User: A phenylalanine sits on one helix of the site where a nanobody meets this target, a bacterial four helix bundle protein.

The target is: MRKAPELEDRLVDFAVRILKVVEALPNTKAGNHIGSQLVRAGTSPAPNYGEAQSAESKKDFVHKMKIALKELRETYVWLRIIERKPLCPPDKTKDILRECDELIAIFVASIKTAEGR

The starting nanobody is: QVQLQESGGGLVMTGGSLRLSCAVSGRTFSLYIIAWFRQAPGKEREFVSGMSWGYSSTYSADSVKDRFTISRDKTKNTVYLQMNSLKPEDTAVYYCAAAPLGGYGSPTSYESYYYWGQGTQVTVSS

Predicted complex (target, then binder):
């Protein structure tokens, strides 16, 4: 069950860009807390998608894809907080917010079609 | 949703060339793989060539990879299949199809594709 290897690469690139945002956060209580959450949430969609590609069934695939989607949605919220506070210059978050939103849409579409909806 | 409309089919001599077009419309076509399939009489649809819209990664069946090239024009929202060195065994109805980038199943299996065009006939004569 091999699907579009560029989505995995795209998620790895997204994770790298998340780490760059984390590096721009201030060394404050808010910056450190949000940075820790963003590292976890923003980097986990790639390995979760990798596991989904090796799923043993369609149901298992959907389950693993939903895990990745949950992490993408959490990442989006943390990025919005960083933008609105703000915790780094807005040009550090504008493009990554757009990419995160597009990745969410890809996972939603992929899950829906796998569920026959 | 994605809507697909093929054009450019026709009759061509062995050794000739033809370019098929697939006009892609819909809200978020950047989320999709676009692929060409073909179906000869009495056979199942078979994968020809495909690409992701956003990343320009391409895949082609071994039987055509030396002769067929898939490409896109983002300004026209169109995917092309350039078919060179055509042979009589390339005679088929050619379909454009779309599936989500992260969808379930093999990108070369027609069962993994959810949106289909109407097809365009390609006939290669001796």
């Amino acid at each position: 069950m091999r699907k579009a290897p560029e989505l995995e690469d795209r998620l790895v690139d997204f994770a790298v860009r998340i780490l760059k945002v984390v590096e721009a956060l201030p060394n404050t209580k808010a910056g450190n807390h949000i940075g820790s959450q963003l590292v976890r949430a923003g980097t986990s969609p790639a390995p979760n998608y990798g596991e989904a590609q090796s799923a043993e069934s369609k149901k298992d695939f959907v389950h693993k894809m939903k895990i990745a989607l949950k992490e993408l949605r959490e990442t989006y919220v943390w990025l919005r907080i960083i933008e609105r506070k703000p915790l780094c210059p807005p040009d550090k978050t504008k493009d990554i917010l757009r990419e995160c939103d597009e990745l969410i849409a890809i996972f939603v579409a992929s899950i829906k079609t796998a569920e026959g909806r | 949703q994605v809507q697909l409309q093929e054009s450019g089919g026709g009759l061509v001599m062995t050794g000739g060339s033809l370019r098929l077009s697939c006009a892609v419309s819909g809200r978020t076509f950047s989320l999709y793989i676009i692929a060409w399939f073909r179906q000869a009489p009495g056979k199942e649809r078979e994968f020809v060539s495909g690409m992701s819209w956003g990343y320009s990664s391409t895949y082609s069946a071994d039987s055509v990879k030396d002769r067929f090239t898939i490409s896109r024009d983002k300004t026209k929202n169109t995917v092309y299949l350039q078919m060179n060195s055509l042979k009589p065994e390339d005679t088929a109805v050619y379909y454009c199809a779309a599936a989500p980038l992260g969808g379930y199943g093999s990108p070369t299996s027609y069962e993994s594709y959810y949106y289909w065009g109407q097809g365009t006939q390609v006939t290669v004569s001796s």

Numbering runs sequentially along each chain, with no antibody scheme. How solid is the evidence?

Expert: Every structure here is computed, and every verdict on binding comes from a prediction of the interface, with nothing measured.

User: The first candidate combines L31V and Y55R. The binder's Leu31, in CDR1, touches target Ala105 and Ile106, and its Tyr55, in CDR2, lies against target Glu6 and Arg10. Would these swaps make predicted binding worse or better?

Expert: Better, and both carry forward. Val31 keeps the same neighbours. Arg55 does too, adding a salt bridge to target Glu99, though it brings positive charge near Arg10. The bridge may outweigh that repulsion, but neither swap is tested alone.

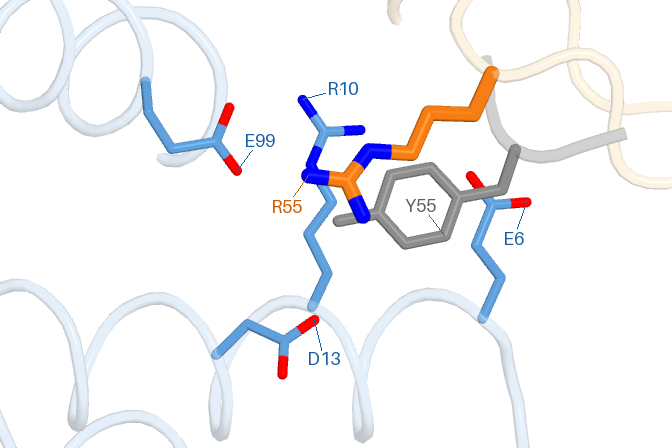
Y55R is shown with target Glu6, Arg10, Asp13 and Glu99, with the old side chain gray, the new one orange and the target's residues blue. In every panel, a dashed line is a polar contact in that particular model; the text follows the consensus of the predictions, so the two can differ.

User: Next come L101R and Y104K, in CDR3. Leu101 touches target Glu6, Leu7 and Ile106. Tyr104 rests against target Ser57, Lys58 and Phe61 and hydrogen bonds to the Lys58 backbone. Does the pair weaken or strengthen the modelled association?

Expert: It weakens it greatly, leaving no reliable placement of the binder. Both swaps put positive charge on largely nonpolar contacts, one beside target Lys58, so either could be responsible.

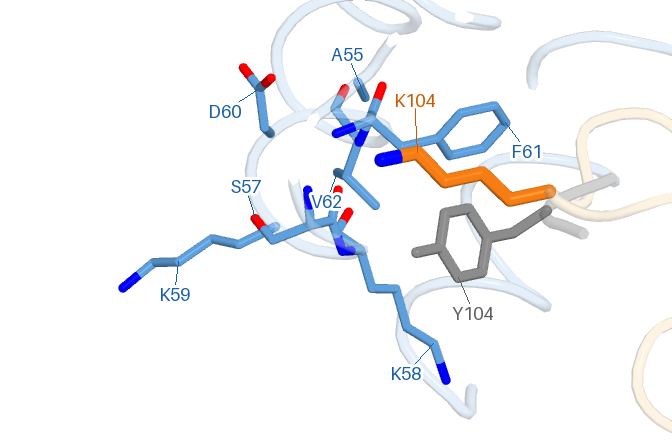
Y104K, laid onto the earlier design's pose, appears near target Ser57, Lys58 and Phe61.

User: Y104Q alone replaces that same ring beside target Phe61. Where does it stand against the best design so far?

Expert: Behind it in predicted binding. Gln104 still touches Phe61 and gains a backbone hydrogen bond to target Lys3, but lets go of Ser57 and Lys58. Despite new contacts elsewhere, the binder's own Ser57 loses its hydrogen bond to target Glu6, and Gly103 its bond to target Ser110. The broad ring probably helps seat the whole loop.

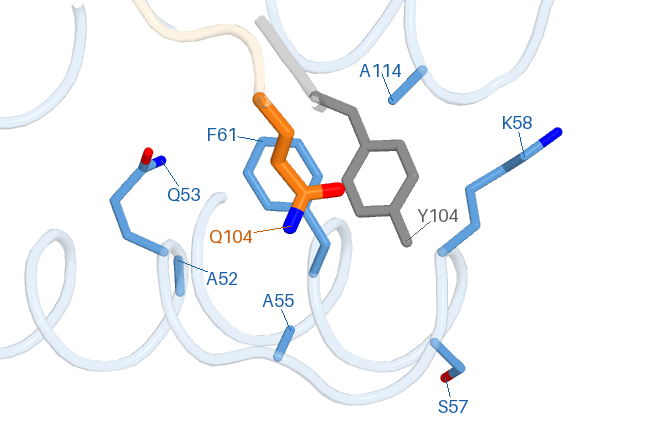
Y104Q is shown with target Ser57, Lys58 and Phe61.

User: The binder's Tyr114, in CDR3, leans on target Thr113. Would Y114D be expected to bind worse or better?

Expert: Neither, so it is not kept. Asp114 still reaches Thr113, and binder Pro107 picks up target Met1. This contact apparently needs no ring.

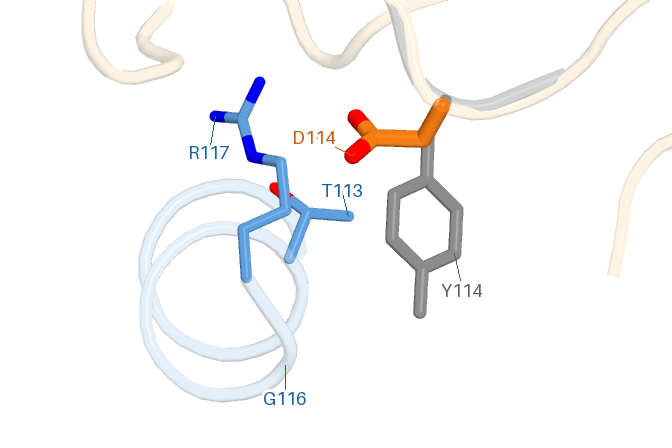
Y114D is shown with target Thr113, Gly116 and Arg117.

User: Now Y59I with Y104E. The binder's Tyr59, in CDR2, has no steady contact, while Tyr104 covers target Ser57, Lys58 and Phe61. Is the association weakened or strengthened?

Expert: Weakened, by prediction. Ile59 only grazes target Met1, and Glu104 holds just Phe61, forming no salt bridge with Lys58. That resembles the glutamine result, though Y59I may contribute.

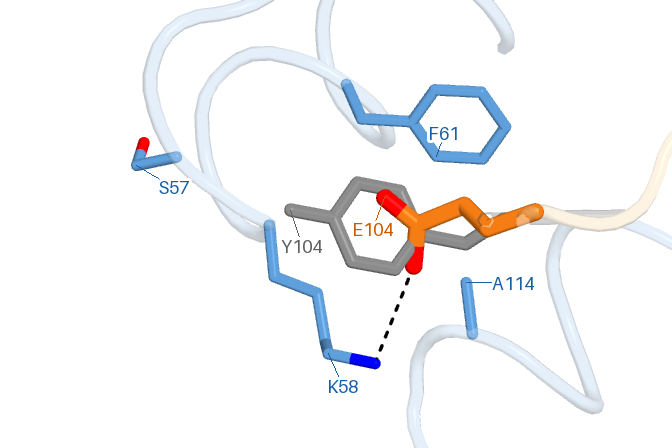
Y104E is shown with target Ser57, Lys58, Phe61 and Ala114.

User: The binder's Gly102, in CDR3, hydrogen bonds through its backbone to target Ser110. Does G102A land ahead of the best design so far, or behind?

Expert: Far behind in predicted binding. That bond survives and a little packing appears elsewhere, but Leu101 leaves target Leu7, and the binder's Ser30 and Ser57 lose hydrogen bonds to target Glu102 and Glu6. Even a methyl group seems enough to shift the fit.

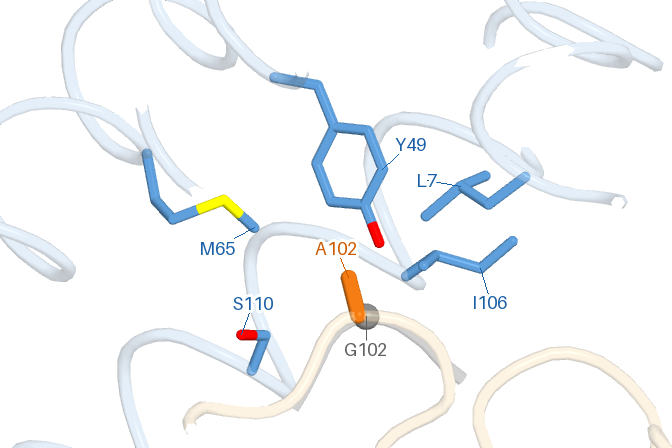
G102A is shown among target Leu7, Tyr49, Met65, Ile106 and Ser110.

User: What about P100L with Y104M? The binder's Pro100 sits against target Ala109, Ser110 and Thr113, and Tyr104 against the Phe61 patch. Worse or better?

Expert: Much worse, the prediction says, with no trustworthy arrangement of the complex. Both replacements are hydrophobic, but losing proline's rigidity, tyrosine's flat face or both may unsettle CDR3.

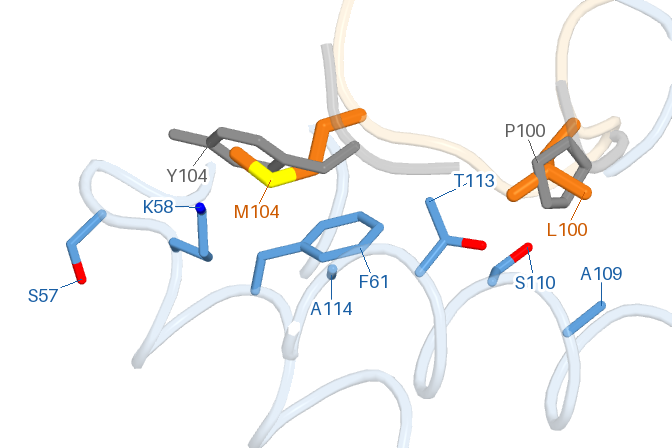
Y104M and P100L are shown with target Ser57, Lys58, Phe61, Ala109, Ser110 and Thr113.

User: G102D puts an acid where the binder's glycine bonds to target Ser110. Does that weaken or strengthen the modelled association?

Expert: It weakens it sharply, and the binder finds no dependable position. Aspartate likely adds a poorly hydrated charge to the crowding suspected with alanine.

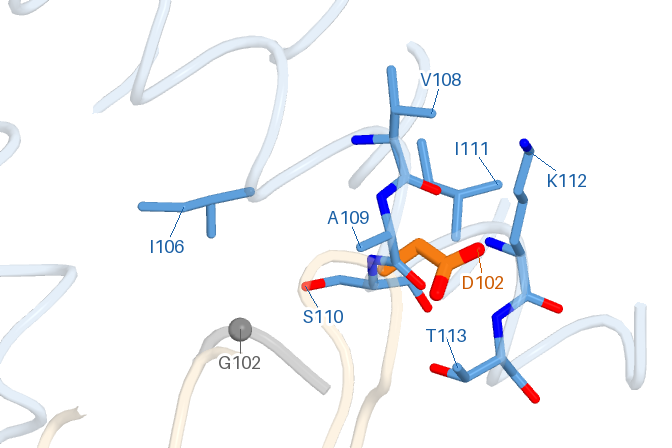
G102D, laid onto the earlier design's pose, appears near target Ile106, Ala109 and Ser110.

User: Y104S keeps a hydroxyl but removes the ring that meets target Ser57, Lys58 and Phe61. Where does that candidate stand?

Expert: Far behind the best design so far in predicted binding, and its placement is uncertain. Serine is probably too short even for the Phe61 contact that glutamine and glutamate retain.

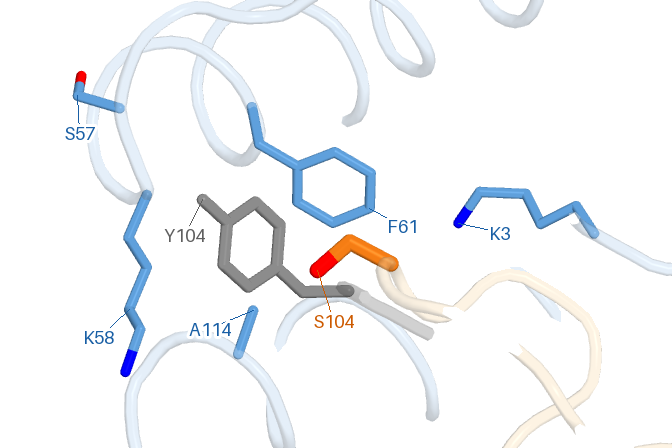
Y104S is shown with target Lys3, Ser57, Lys58 and Phe61.

User: The binder's Ser56, in CDR2, makes no lasting contact with the target. Would S56G make predicted binding worse or better?

Expert: Better, and it joins L31V and Y55R in the best design so far. Gly56 has no steady contact either, so contacts do not explain the gain. Glycine may let the loop turn more easily next to Arg55.

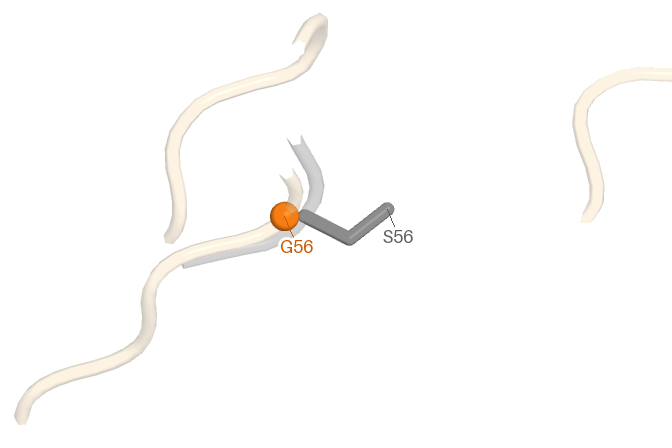
S56G is shown with no target residue close enough to draw.

User: With Gly56 in place, Y114D again replaces the tyrosine touching target Thr113. Weaker or stronger?

Expert: Neither, as modelled, and it is left out. Asp114 keeps Thr113 and forms a salt bridge with target Arg117, which also hydrogen bonds to the backbone of binder Glu111 and Ser112. Arg117 ends the target chain, where exposure and mobility may make such bonds worth little.

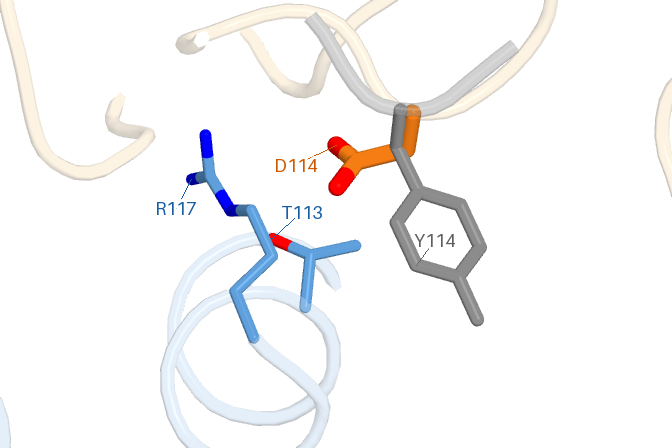
Y114D is shown with target Thr113 and Arg117.

User: G102F comes with P107A. Gly102 has its backbone bond to target Ser110, and the binder's Pro107 just brushes target Ala4. Ahead of the best design so far, or behind?

Expert: The prediction puts it far behind, with no convincing docked structure. A phenyl ring is unlikely to fit where alanine already does badly, though losing the proline may also matter.

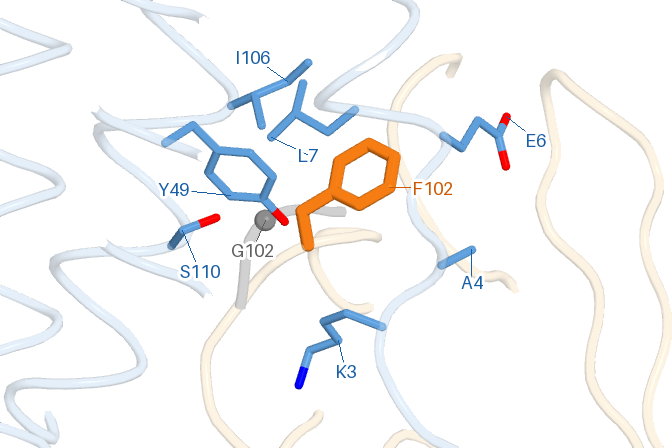
G102F is shown among target Glu6, Leu7, Tyr49, Ile106 and Ser110.

User: The binder's Ser106, in CDR3, has no steady partner on the target. Would S106P be expected to bind worse or better?

Expert: Much worse, and the complex cannot be modelled reliably. With no direct contact to lose, the likely cause is loop shape: proline restricts the backbone and removes an amide hydrogen, right beside Pro107.

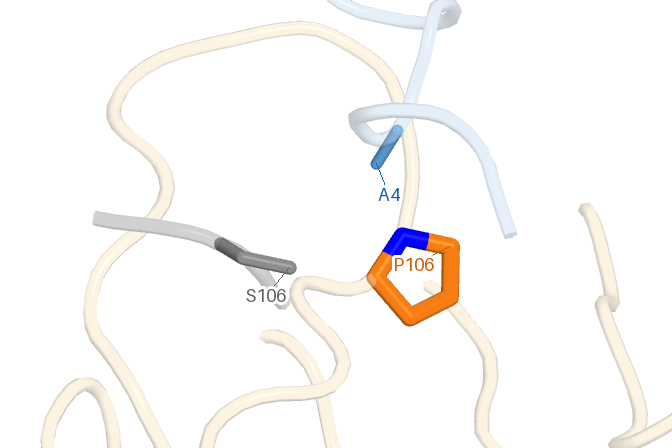
S106P, laid onto the earlier design's pose, appears near target Ala4.

User: Consider S57Y with Y104Q. The binder's Ser57 touches and hydrogen bonds to target Glu6, and Tyr104 holds the Phe61 patch. Does this weaken or strengthen the association?

Expert: It is predicted to weaken it. Tyr57 touches Glu6 without the hydrogen bond, and Gln104 keeps only Phe61. Arg55 leaves Glu6 and nears the like charge of target Arg17, while Gly103 loses its bond to Ser110. Y104Q already falls behind alone, so the share owed to S57Y is unclear.

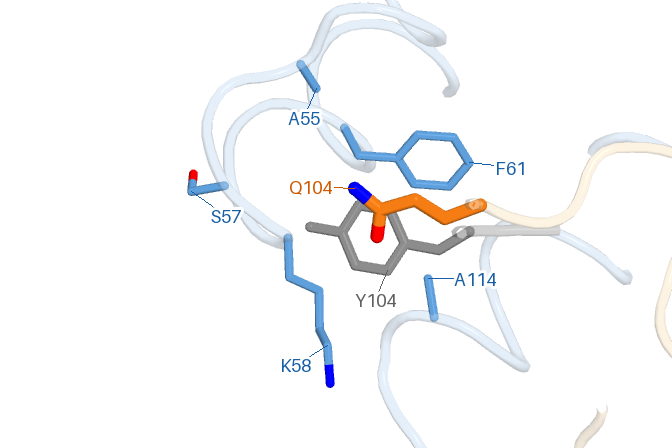
Y104Q is shown with target Ser57, Lys58, Phe61 and Ala114.

User: W53A in CDR2 and A99R in CDR3 replace binder residues with no steady target contact. Where does this candidate stand against the best design so far?

Expert: Ahead in predicted binding, so both are kept. Ala53 lightly touches target Glu6 and Arg10, Arg99 makes no steady contact, and Arg55 no longer crowds the charge of Arg10. Removing the bulky tryptophan may let CDR2 settle, but the two effects cannot be separated.

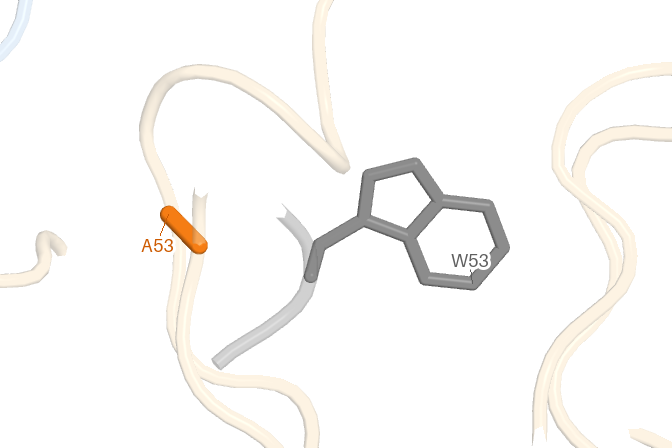
W53A is shown with no target residue close enough to draw.

User: Which design is best overall?

Expert: That one, carrying L31V, W53A, Y55R, S56G and A99R. It is predicted to bind far better than the start, with a confidently modelled interface.

Its sequence is: QVQLQESGGGLVMTGGSLRLSCAVSGRTFSVYIIAWFRQAPGKEREFVSGMSAGRGSTYSADSVKDRFTISRDKTKNTVYLQMNSLKPEDTAVYYCAARPLGGYGSPTSYESYYYWGQGTQVTVSS

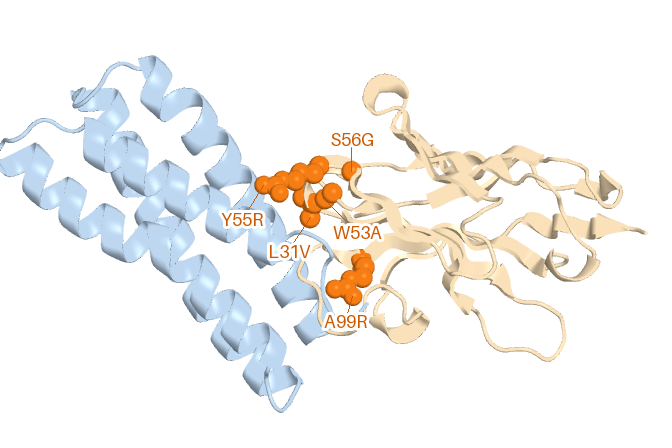
The final complex shows the target in pale blue, the binder in pale orange and the side chains that differ from the start as orange spheres.

User: So what does this target want from a binder?

Expert: The predictions favor preserving the CDR3 core. Pro100 lies against target Ala109, Ser110 and Thr113, and hydrophobic Leu101 against Leu7 and Ile106, though each is only replaced alongside Tyr104. Position 102 wants glycine, whose backbone joins that of Gly103 in bonding to target Ser110. Position 104 wants tyrosine's broad ring across target Ser57, Lys58 and Phe61.

Around that core, they favor a small hydrophobic residue at binder position 31 against target Ala105 and Ile106, and short hydroxyl side chains, Ser52 and Ser57, bonding to target Glu6. The binder's Arg55 finds an acidic partner, target Asp13 in the final model, with small residues nearby at 53 and 56 and Arg99 making no direct contact. Position 114 accepts tyrosine or aspartate, and a salt bridge there brings no predicted gain.

The predictions argue against a side chain at binder position 102, a smaller or charged substitute at 104, and proline at 106.